# Designing a minibinder against peroxiredoxin

Peroxiredoxin target sequence: MAFEAESGSGHRLTVDGPPDLGGRDQGPRPMEVLLEGLGTCSAVDVVYILQRGRHSVTGCEVDIEASRADTPPKVFTAIHLHFRVSGSDLKDAVVGRAVKLSAEKYCSASIMLAEACQVTHSHEVIDAGEVSHGLSP

Starting binder sequence: MSDKEVIKFLSSLSKATQKAMLKELKKLAKKIEKQGGTNSKEYDFVMFQIMTLYQLLYIPNKEKVKVRYQ

Modelled complex:
């Protein structure tokens, strides 16, 4: 049960259901897409804030872990976003502030989802030299 | 029984019992469908239980996603 979504910006995304509901594993699950939107929306803010502050940003990854209710409807109950921000001479406090501003003030997805469940964040800073030798996902 | 009470009952069952019930509920749904009774409260209740058991058995309680700046 694969669906193709076409956005108003003219781009396409394939979303598929679980195999037991007739899915063919041809794309992310619907609730995975929701988390992808959250992560990318939040990361855009972080990168923008840091670039406006003239900081050297070479990478930004967001690992998202979500818990769903144990019984149907299996809504999200908690979502945690862990930001890994790479760059030269990035200070931990600077990145922490950017992440906090995104999560609590600017990211529409974070603010909207926080009305429905617990949304938390964390961050780490990776020196650009270290990124070239063994960045973990 | 309310929807919440049905969900609580089905959720309390072992996975083995949930799978067995799902199989029997699917058989019942087919019987009702063959009789043309799909526009009925009985069918709606059978389908509600089927959909609830699918979520209990096959929808994970944890999700992980990674996104990356290009």
């Amino acid at each position: 049960m694969a669906f193709e979504a076409e956005s108003g910006s003219g781009h396409r995304l394939t979303v598929d259901g679980p195999p037991d509901l007739g899915g063919r594993d041809q794309g992310p699950r619907p609730m995975e897409v929701l988390l992808e939107g959250l992560g990318t929306c939040s990361a855009v803010d972080v990168v923008y804030i840091l670039q406006r502050g003239r900081h050297s940003v070479t990478g930004c990854e967001v690992d998202i872990e979500a818990s769903r209710a144990d019984t149907p409807p299996k809504v999200f109950t908690a979502i945690h976003l862990h930001f890994r921000v790479s760059g030269s001479d990035l200070k931990d406090a600077v990145v922490g502030r950017a992440v906090k501003l995104s999560a609590e003030k600017y990211c529409s997805a974070s603010i909207m989802l926080a009305e429905a469940c617990q949304v938390t964040h964390s961050h780490e800073v990776i020196d650009a030299g270290e990124v070239s030798h063994g960045l973990s996902p | 029984m309310s929807d919440k009470e049905v969900i609580k009952f089905l959720s309390s069952l072992s996975k083995a019992t949930q799978k067995a019930m799902l199989k029997e509920l699917k058989k019942l749904a087919k019987k009702i469908e063959k009789q043309g009774g799909t526009n009925s409260k009985e069918y709606d209740f059978v389908m509600f239980q089927i959909m609830t058991l699918y979520q209990l058995l096959y929808i994970p309680n944890k999700e992980k996603v990674k996104v990356r700046y290009q």

All structures and outcomes here are computed, and none has been confirmed by experiment.

## The binder's strand and neighboring helices

Q: What happens when the binder's asparagine 61 changes to serine, glutamate 63 to serine and lysine 66 to histidine?

A: Predicted binding is weaker, so the starting design remains the current lead. The original side chains hydrogen-bond to the target's Lys74 and form salt bridges with its Arg68, Glu61 and Asp63. Losing these may explain why the variant has no reliable placement.

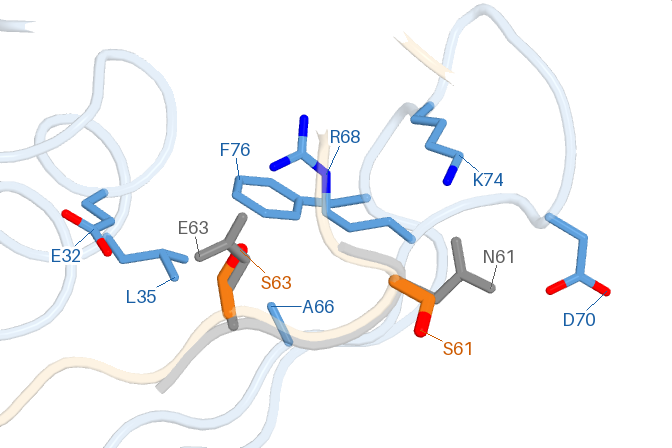
Glutamate 63 to serine and asparagine 61 to serine near the target's Arg68 and Lys74, with old side chains gray, new ones orange and target residues blue. In every panel, a dashed line is a polar contact in that particular model; a bond that most other predictions lack is treated as absent in the text.

Q: What about serine 11 to glutamine, glutamine 55 to phenylalanine and lysine 66 to arginine?

A: The combination is predicted to improve binding and becomes the current lead. The longer Gln11 hydrogen-bonds to the backbone of the target's Asp70. Phe55 spreads its ring across the target's Pro72, Pro73 and Lys74, where glutamine rested against Pro72 alone. Arg66 keeps the salt bridges to the target's Glu61 and Asp63. Any of these could contribute.

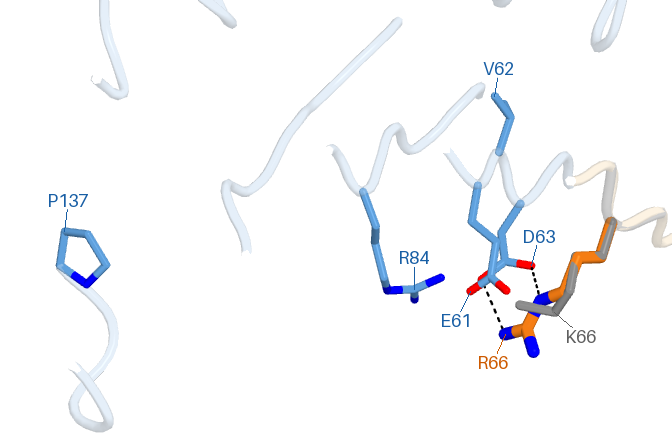
Lysine 66 to arginine beside the target's Glu61, Asp63 and Arg84.

Q: How does the strand respond to changing lysine 62 to valine and glutamate 63 to histidine?

A: Predicted binding weakens, and the current lead stays. Val62 gains contact with the target's Glu65, but His63 trades the salt bridge to the target's Arg68 for a hydrogen bond and leaves its Phe76, plausibly the greater cost.

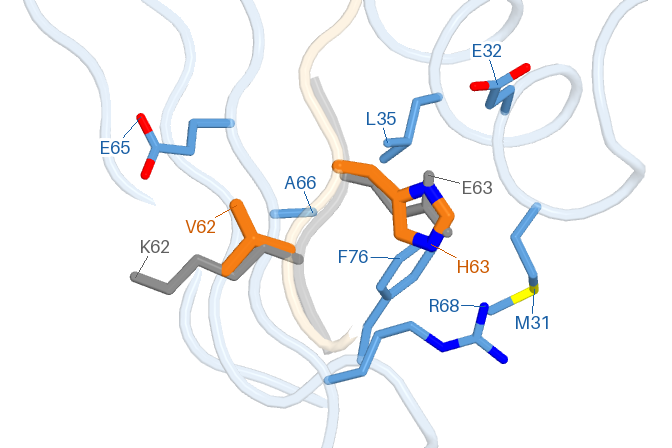
Glutamate 63 to histidine and lysine 62 to valine near the target's Glu65, Arg68 and Phe76.

Q: What follows from tyrosine 54 to asparagine, in the third helix, and tyrosine 69 to methionine, just past the strand?

A: Predicted binding is stronger, and both changes enter the current lead. Asn54 still touches the target's Leu21, now joined by the binder's Tyr58 and Ile59. Met69 keeps tyrosine's contacts with the target's Val47, Gly59 and Cys60 and adds Thr58. A flexible nonpolar chain may fit this patch better than a rigid ring.

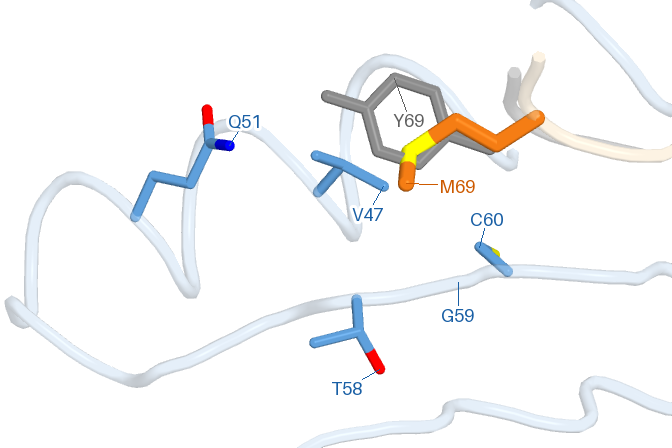
Tyrosine 69 to methionine among the target's Val47, Thr58, Gly59 and Cys60.

Q: Do two conservative changes, leucine 56 to methionine and valine 65 to leucine, make a difference?

A: They are predicted to impair binding and are dropped. Position 56 only grazes the target either way, and Leu65 meets the same target residues as valine: Glu32, Leu35, Glu36 and Ile64. The contacts leave this result unexplained.

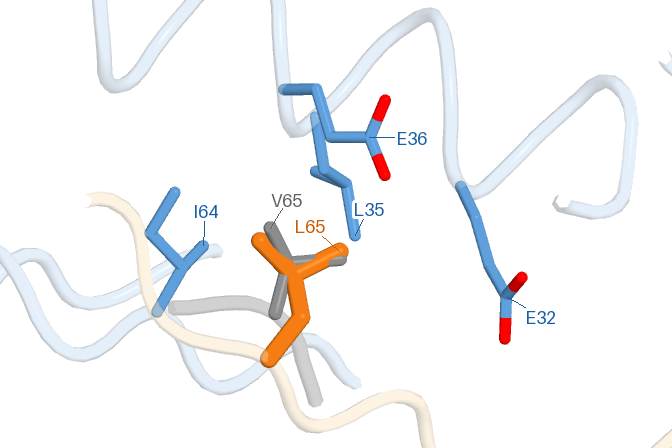
Valine 65 to leucine against the target's Glu32, Leu35, Glu36 and Ile64.

Q: What comes of isoleucine 7 to leucine, asparagine 54 to aspartate and arginine 68 to leucine?

A: Predicted binding is much weaker, so none is kept. Leu7 and Asp54 retain their partners, but uncharged Leu68 cannot form arginine's salt bridge to the target's Glu61. The binder's Phe55 also slips off the target's Pro73 and Lys74, so the cost may be spread across the interface.

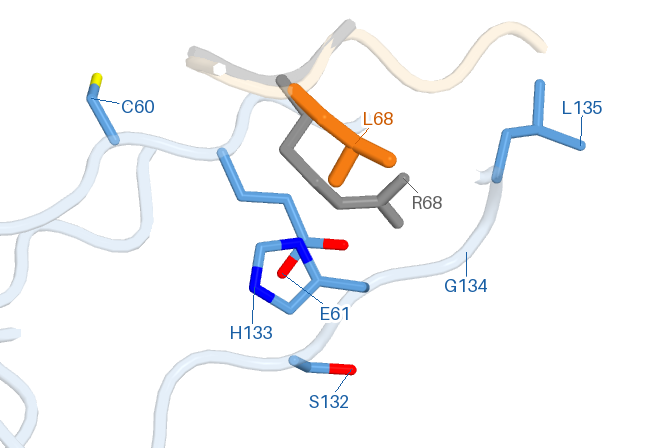
Arginine 68 to leucine beside the target's Cys60 and Glu61.

## The strand and the loops at its ends

Q: Suppose leucine 56 changes to lysine, proline 60 to aspartate and valine 67 to arginine?

A: This is predicted to impair binding severely, leaving the current lead in place. Leu56 and Pro60 hardly meet the target, whereas Val67 nestles against its Gly39, Thr40 and Val62. A long, charged arginine probably suits that spot poorly, though no dependable pose emerges to show it.

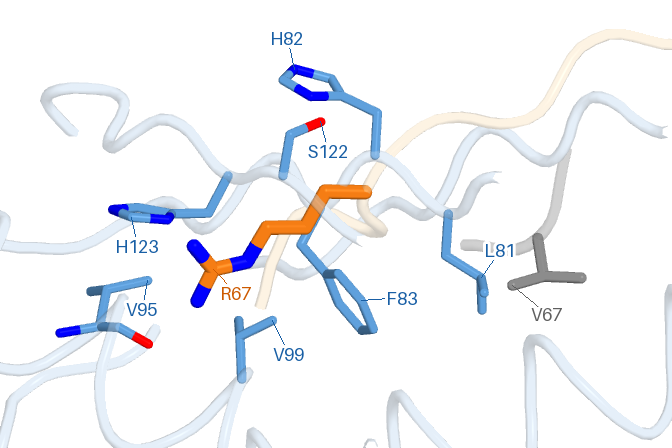
Valine 67 to arginine, with the variant laid onto the earlier design's pose and the target's Phe83, Val95 and Val99 drawn.

Q: What is the effect of asparagine 54 to proline with arginine 66 to glutamate?

A: Predicted binding falls sharply, the pose becomes uncertain, and the pair is discarded. Glu66 puts negative charge where arginine paired with the target's acidic Glu61 and Asp63. Proline may separately distort the helix facing the target's Leu21.

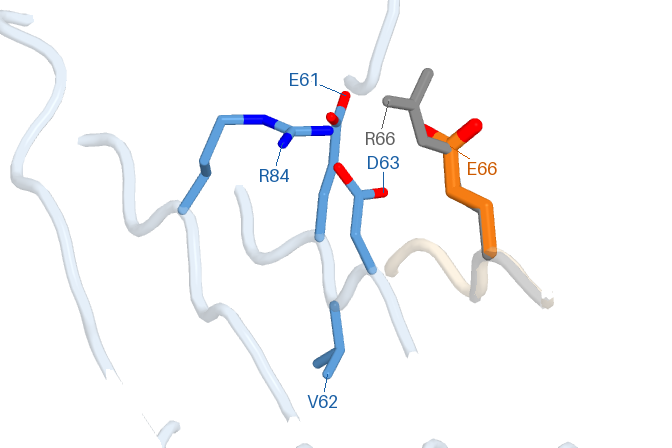
Arginine 66 to glutamate near the target's Glu61 and Asp63.

Q: And glutamate 63 to glutamine, valine 67 to histidine and arginine 68 to tyrosine?

A: The current lead stays, as predicted binding is far weaker. The changes remove the charges that pair with the target's Arg68 and Glu61, and put a polar ring where valine met its Gly39. With no trustworthy pose, these possible causes cannot be separated.

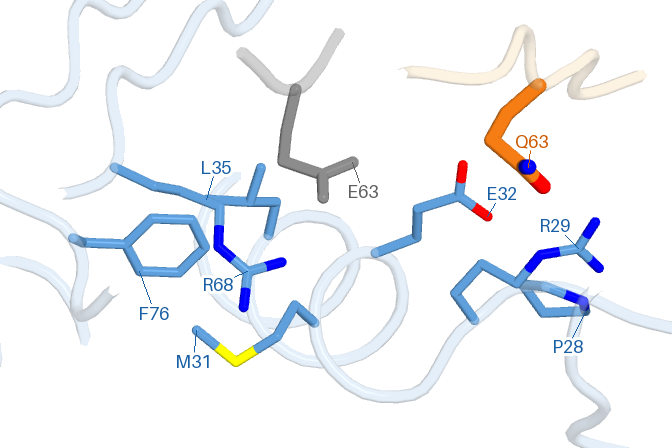
Glutamate 63 to glutamine, with the variant laid onto the earlier design's pose, near the target's Leu35, Arg68 and Phe76.

Q: What if we change phenylalanine 55 to glutamine, tyrosine 58 to asparagine and arginine 66 to lysine?

A: The set is predicted to impair binding and is left behind. Gln55 loses the ring's close fit against the target's Pro73 and Lys74. Asn58 hydrogen-bonds to the target's Asp20 but leaves its Leu21. Lys66 preserves the salt bridges, so lost packing seems likelier than lost charge pairing, despite new contacts elsewhere.

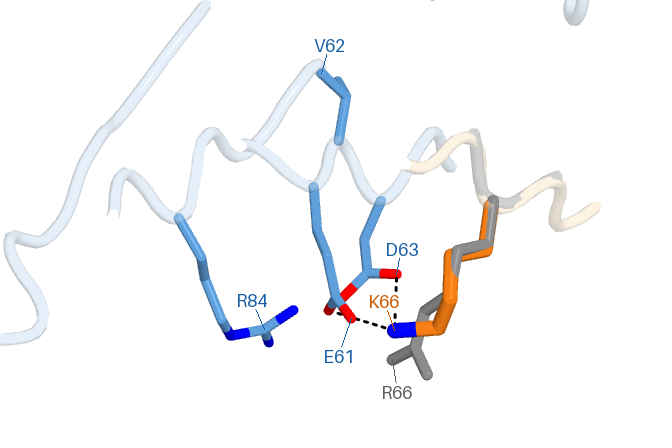
Arginine 66 to lysine beside the target's Glu61, Asp63 and Arg84.

Q: How do arginine 66 to histidine and methionine 69 to glutamate fare?

A: Predicted binding is much weaker, and neither is retained. Histidine is mostly neutral, a poor substitute opposite the target's Glu61 and Asp63, while Glu69 brings charge to the patch around its Val47. Either could account for the lack of a credible pose.

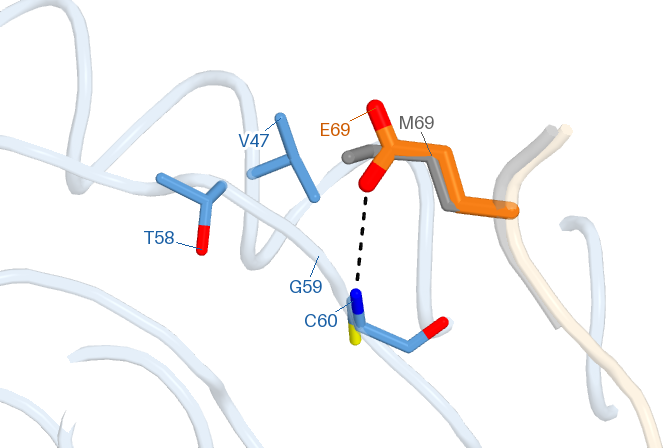
Arginine 66 is outside this view's subject, methionine 69 to glutamate near the target's Val47 and Cys60.

Q: What about the neighboring changes arginine 66 to aspartate and valine 67 to glutamine?

A: These are predicted to impair binding greatly, and the current lead holds. The variant cannot be placed reliably. Asp66 would likely repel the target's Glu61 and Asp63, and Gln67 is longer and more polar than the valine that sat against its Gly39 and Val62.

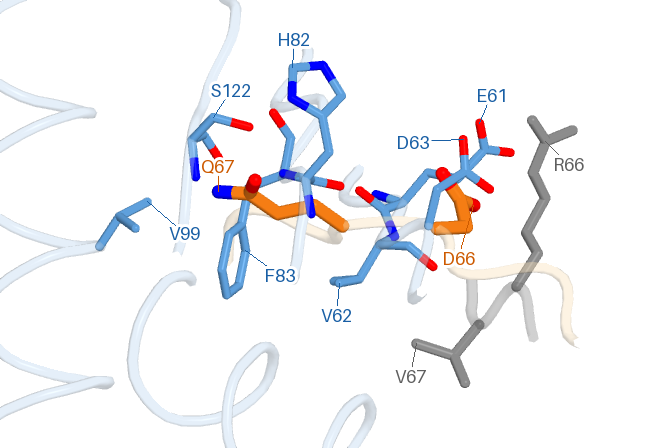
Valine 67 to glutamine and arginine 66 to aspartate, with the variant laid onto the earlier design's pose and the target's Glu61, Val62 and Asp63 drawn.

## The helices and the target's proline loop

Q: What happens with leucine 22 to arginine, in the second helix, and threonine 52 to asparagine, in the third?

A: Predicted binding strengthens, and this becomes the current lead. Leu22 had no consistent partner, and Arg22 only brushes the target's Asp20 and Leu21. Asn52 settles against the target's Pro72, which threonine only grazed. The binder's Ile7 and Leu56 also meet that proline, and Gln11 adds a hydrogen bond to the target's Thr71, suggesting a snugger fit around this loop.

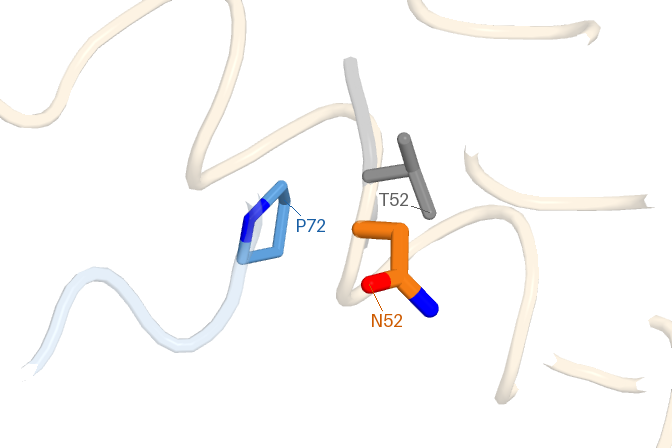
Threonine 52 to asparagine beside the target's Pro72.

Q: How does this region take glutamine 11 to lysine, phenylalanine 55 to methionine and leucine 56 to lysine?

A: Predicted binding drops steeply, so all are set aside. Lys11 loses the hydrogen bonds to the target's Asp70 and Thr71, and Met55 misses its Pro73. Lys56 gains a salt bridge to that Asp70 but leaves Pro72. The new charge pair apparently cannot replace the close fit.

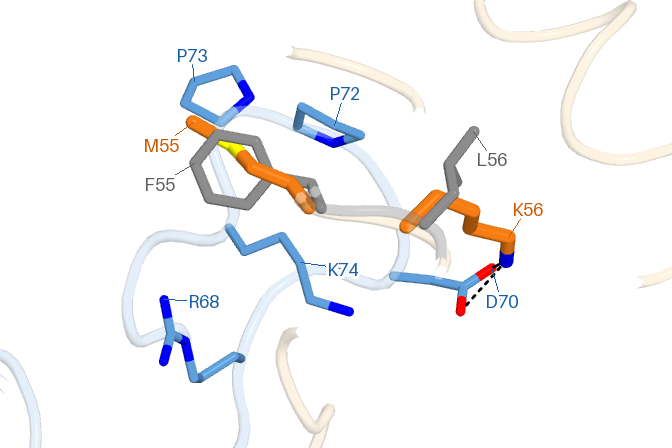
Phenylalanine 55 to methionine and leucine 56 to lysine by the target's Asp70, Pro72 and Pro73.

## The start and middle of the strand

Q: What results from tyrosine 58 to arginine and glutamate 63 to arginine?

A: Far weaker predicted binding, with no convincing pose, leaves the current lead unchanged. Tyr58 lay against the target's Asp20 and Leu21, and Glu63 paired with its Arg68. An arginine at 63 would instead be expected to repel that partner.

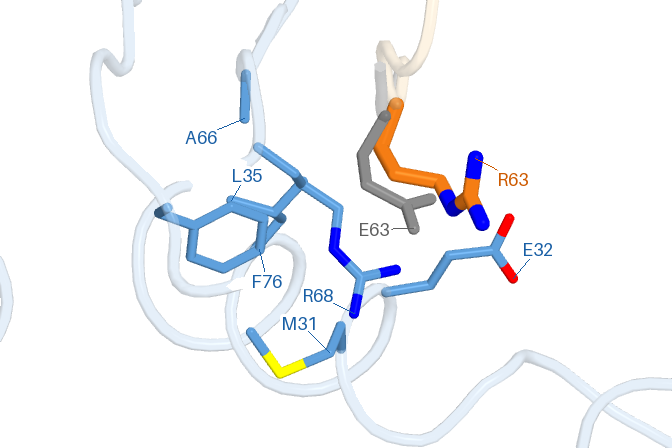
Glutamate 63 to arginine near the target's Glu32, Arg68 and Phe76.

Q: What do glutamine 11 to valine and glutamate 63 to aspartate do?

A: They are predicted to impair binding and are not adopted. Val11 touches the target's Thr71 but cannot make glutamine's hydrogen bonds. The binder's new Asp63 keeps the salt bridge to the target's Arg68, yet no longer lies against its Leu35 or Phe76. Length may matter here as well as charge.

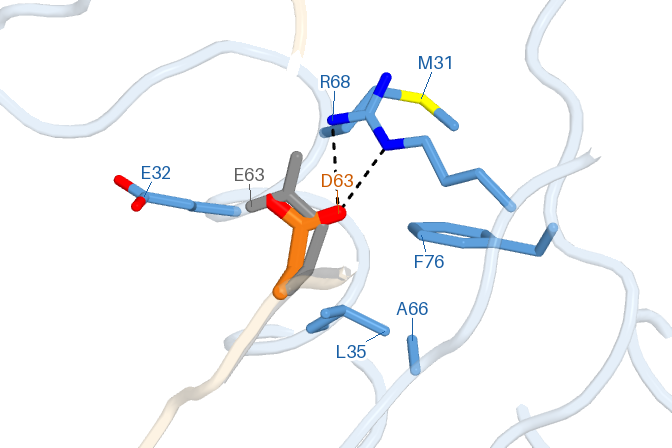
Glutamate 63 to aspartate near the target's Leu35, Arg68 and Phe76.

Q: And if isoleucine 59 changes to aspartate and valine 67 to tyrosine?

A: The current lead remains, because predicted binding is much weaker. Aspartate removes the nonpolar chain lying along the target's Lys74, and tyrosine is probably too bulky beside its Gly39 and Thr40. The uncertain pose confirms neither idea.

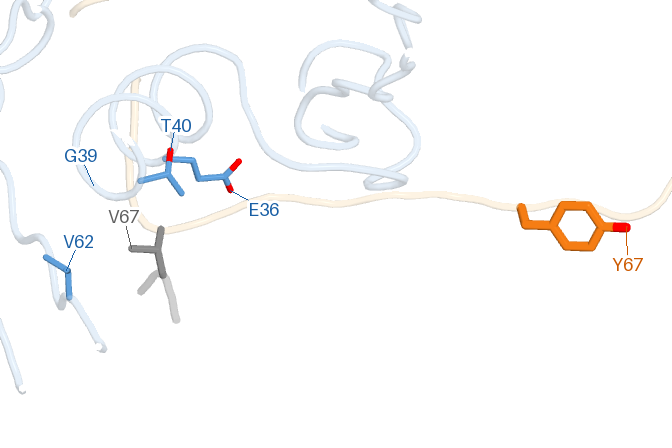
Valine 67 to tyrosine, with the variant laid onto the earlier design's pose, by the target's Gly39, Thr40 and Val62.

Q: Where do glutamate 63 to threonine and methionine 69 to glutamine take us?

A: To much weaker predicted binding, so neither carries forward. Thr63 offers the target's Arg68 a hydrogen bond in place of a salt bridge. Gln69 hydrogen-bonds to the target's Cys60 backbone but abandons its Val47, Thr58 and Gly59. Both losses plausibly count.

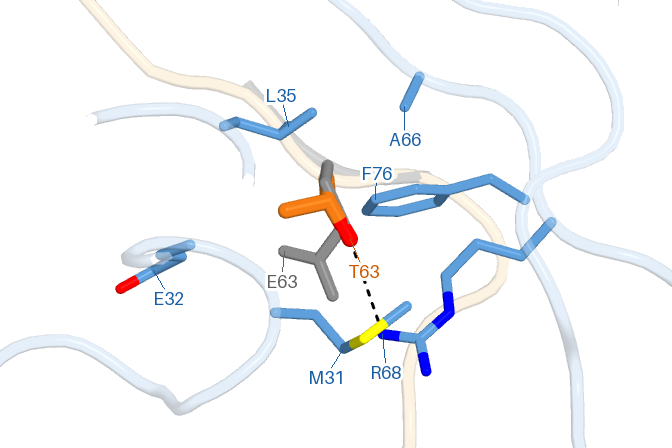
Glutamate 63 to threonine among the target's Glu32, Leu35, Arg68 and Phe76.

Q: What about arginine 22 to phenylalanine, glutamate 63 to valine and valine 67 to isoleucine?

A: This is predicted to impair binding, and the current lead stands. Phe22 finds no lasting partner. Val63 removes a like-charge encounter with the target's Glu32 but also the salt bridge to its Arg68. Ile67 shifts its side-chain contact from the target's Val62 to Ile64, hinting that even a little extra bulk alters the fit.

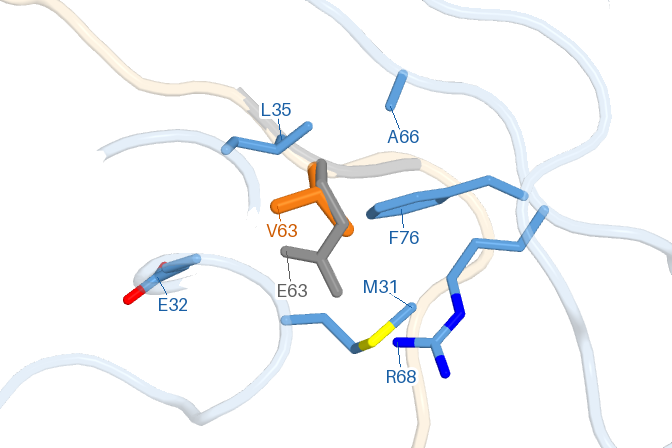
Glutamate 63 to valine among the target's Glu32, Leu35, Arg68 and Phe76.

## What the target wants

The best design has far stronger predicted binding than the start and a confidently modelled interface. It carries serine 11 to glutamine, leucine 22 to arginine, threonine 52 to asparagine, tyrosine 54 to asparagine, glutamine 55 to phenylalanine, lysine 66 to arginine and tyrosine 69 to methionine.

Final binder sequence: MSDKEVIKFLQSLSKATQKAMRKELKKLAKKIEKQGGTNSKEYDFVMFQIMNLNFLLYIPNKEKVRVRMQ

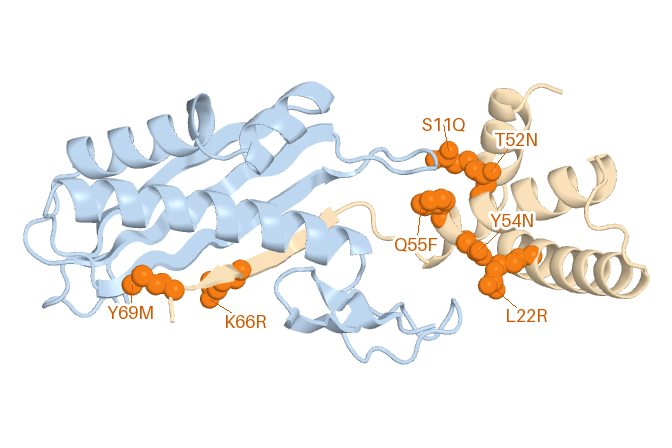
The final complex, with the target pale blue, the binder pale orange and side chains that differ from the start as orange spheres.

Every round combines changes, so individual preferences are inferences. The predictions favor a binder strand whose backbone pairs with the target's from Cys60 to Arg68. Along it, they favor glutamate at 63 for the target's Arg68, and arginines at 66 and 68 for its acidic Glu61, with Arg66 also reaching Asp63. Compact valines suit binder positions 65 and 67, and methionine suits 69.

Around the target's loop from Asp70 to Lys74, they favor hydrogen bonds from the binder's Gln11 and Asn61, an aromatic ring at 55, and close contact from Ile7, Asn52, Leu56 and Ile59. The binder's Tyr58 covers the target's Asp20 and Leu21.

The predictions argue against removing or reversing the strand's paired charges, enlarging position 67, placing polar side chains at 69, and trading close packing on the target's prolines for a new salt bridge.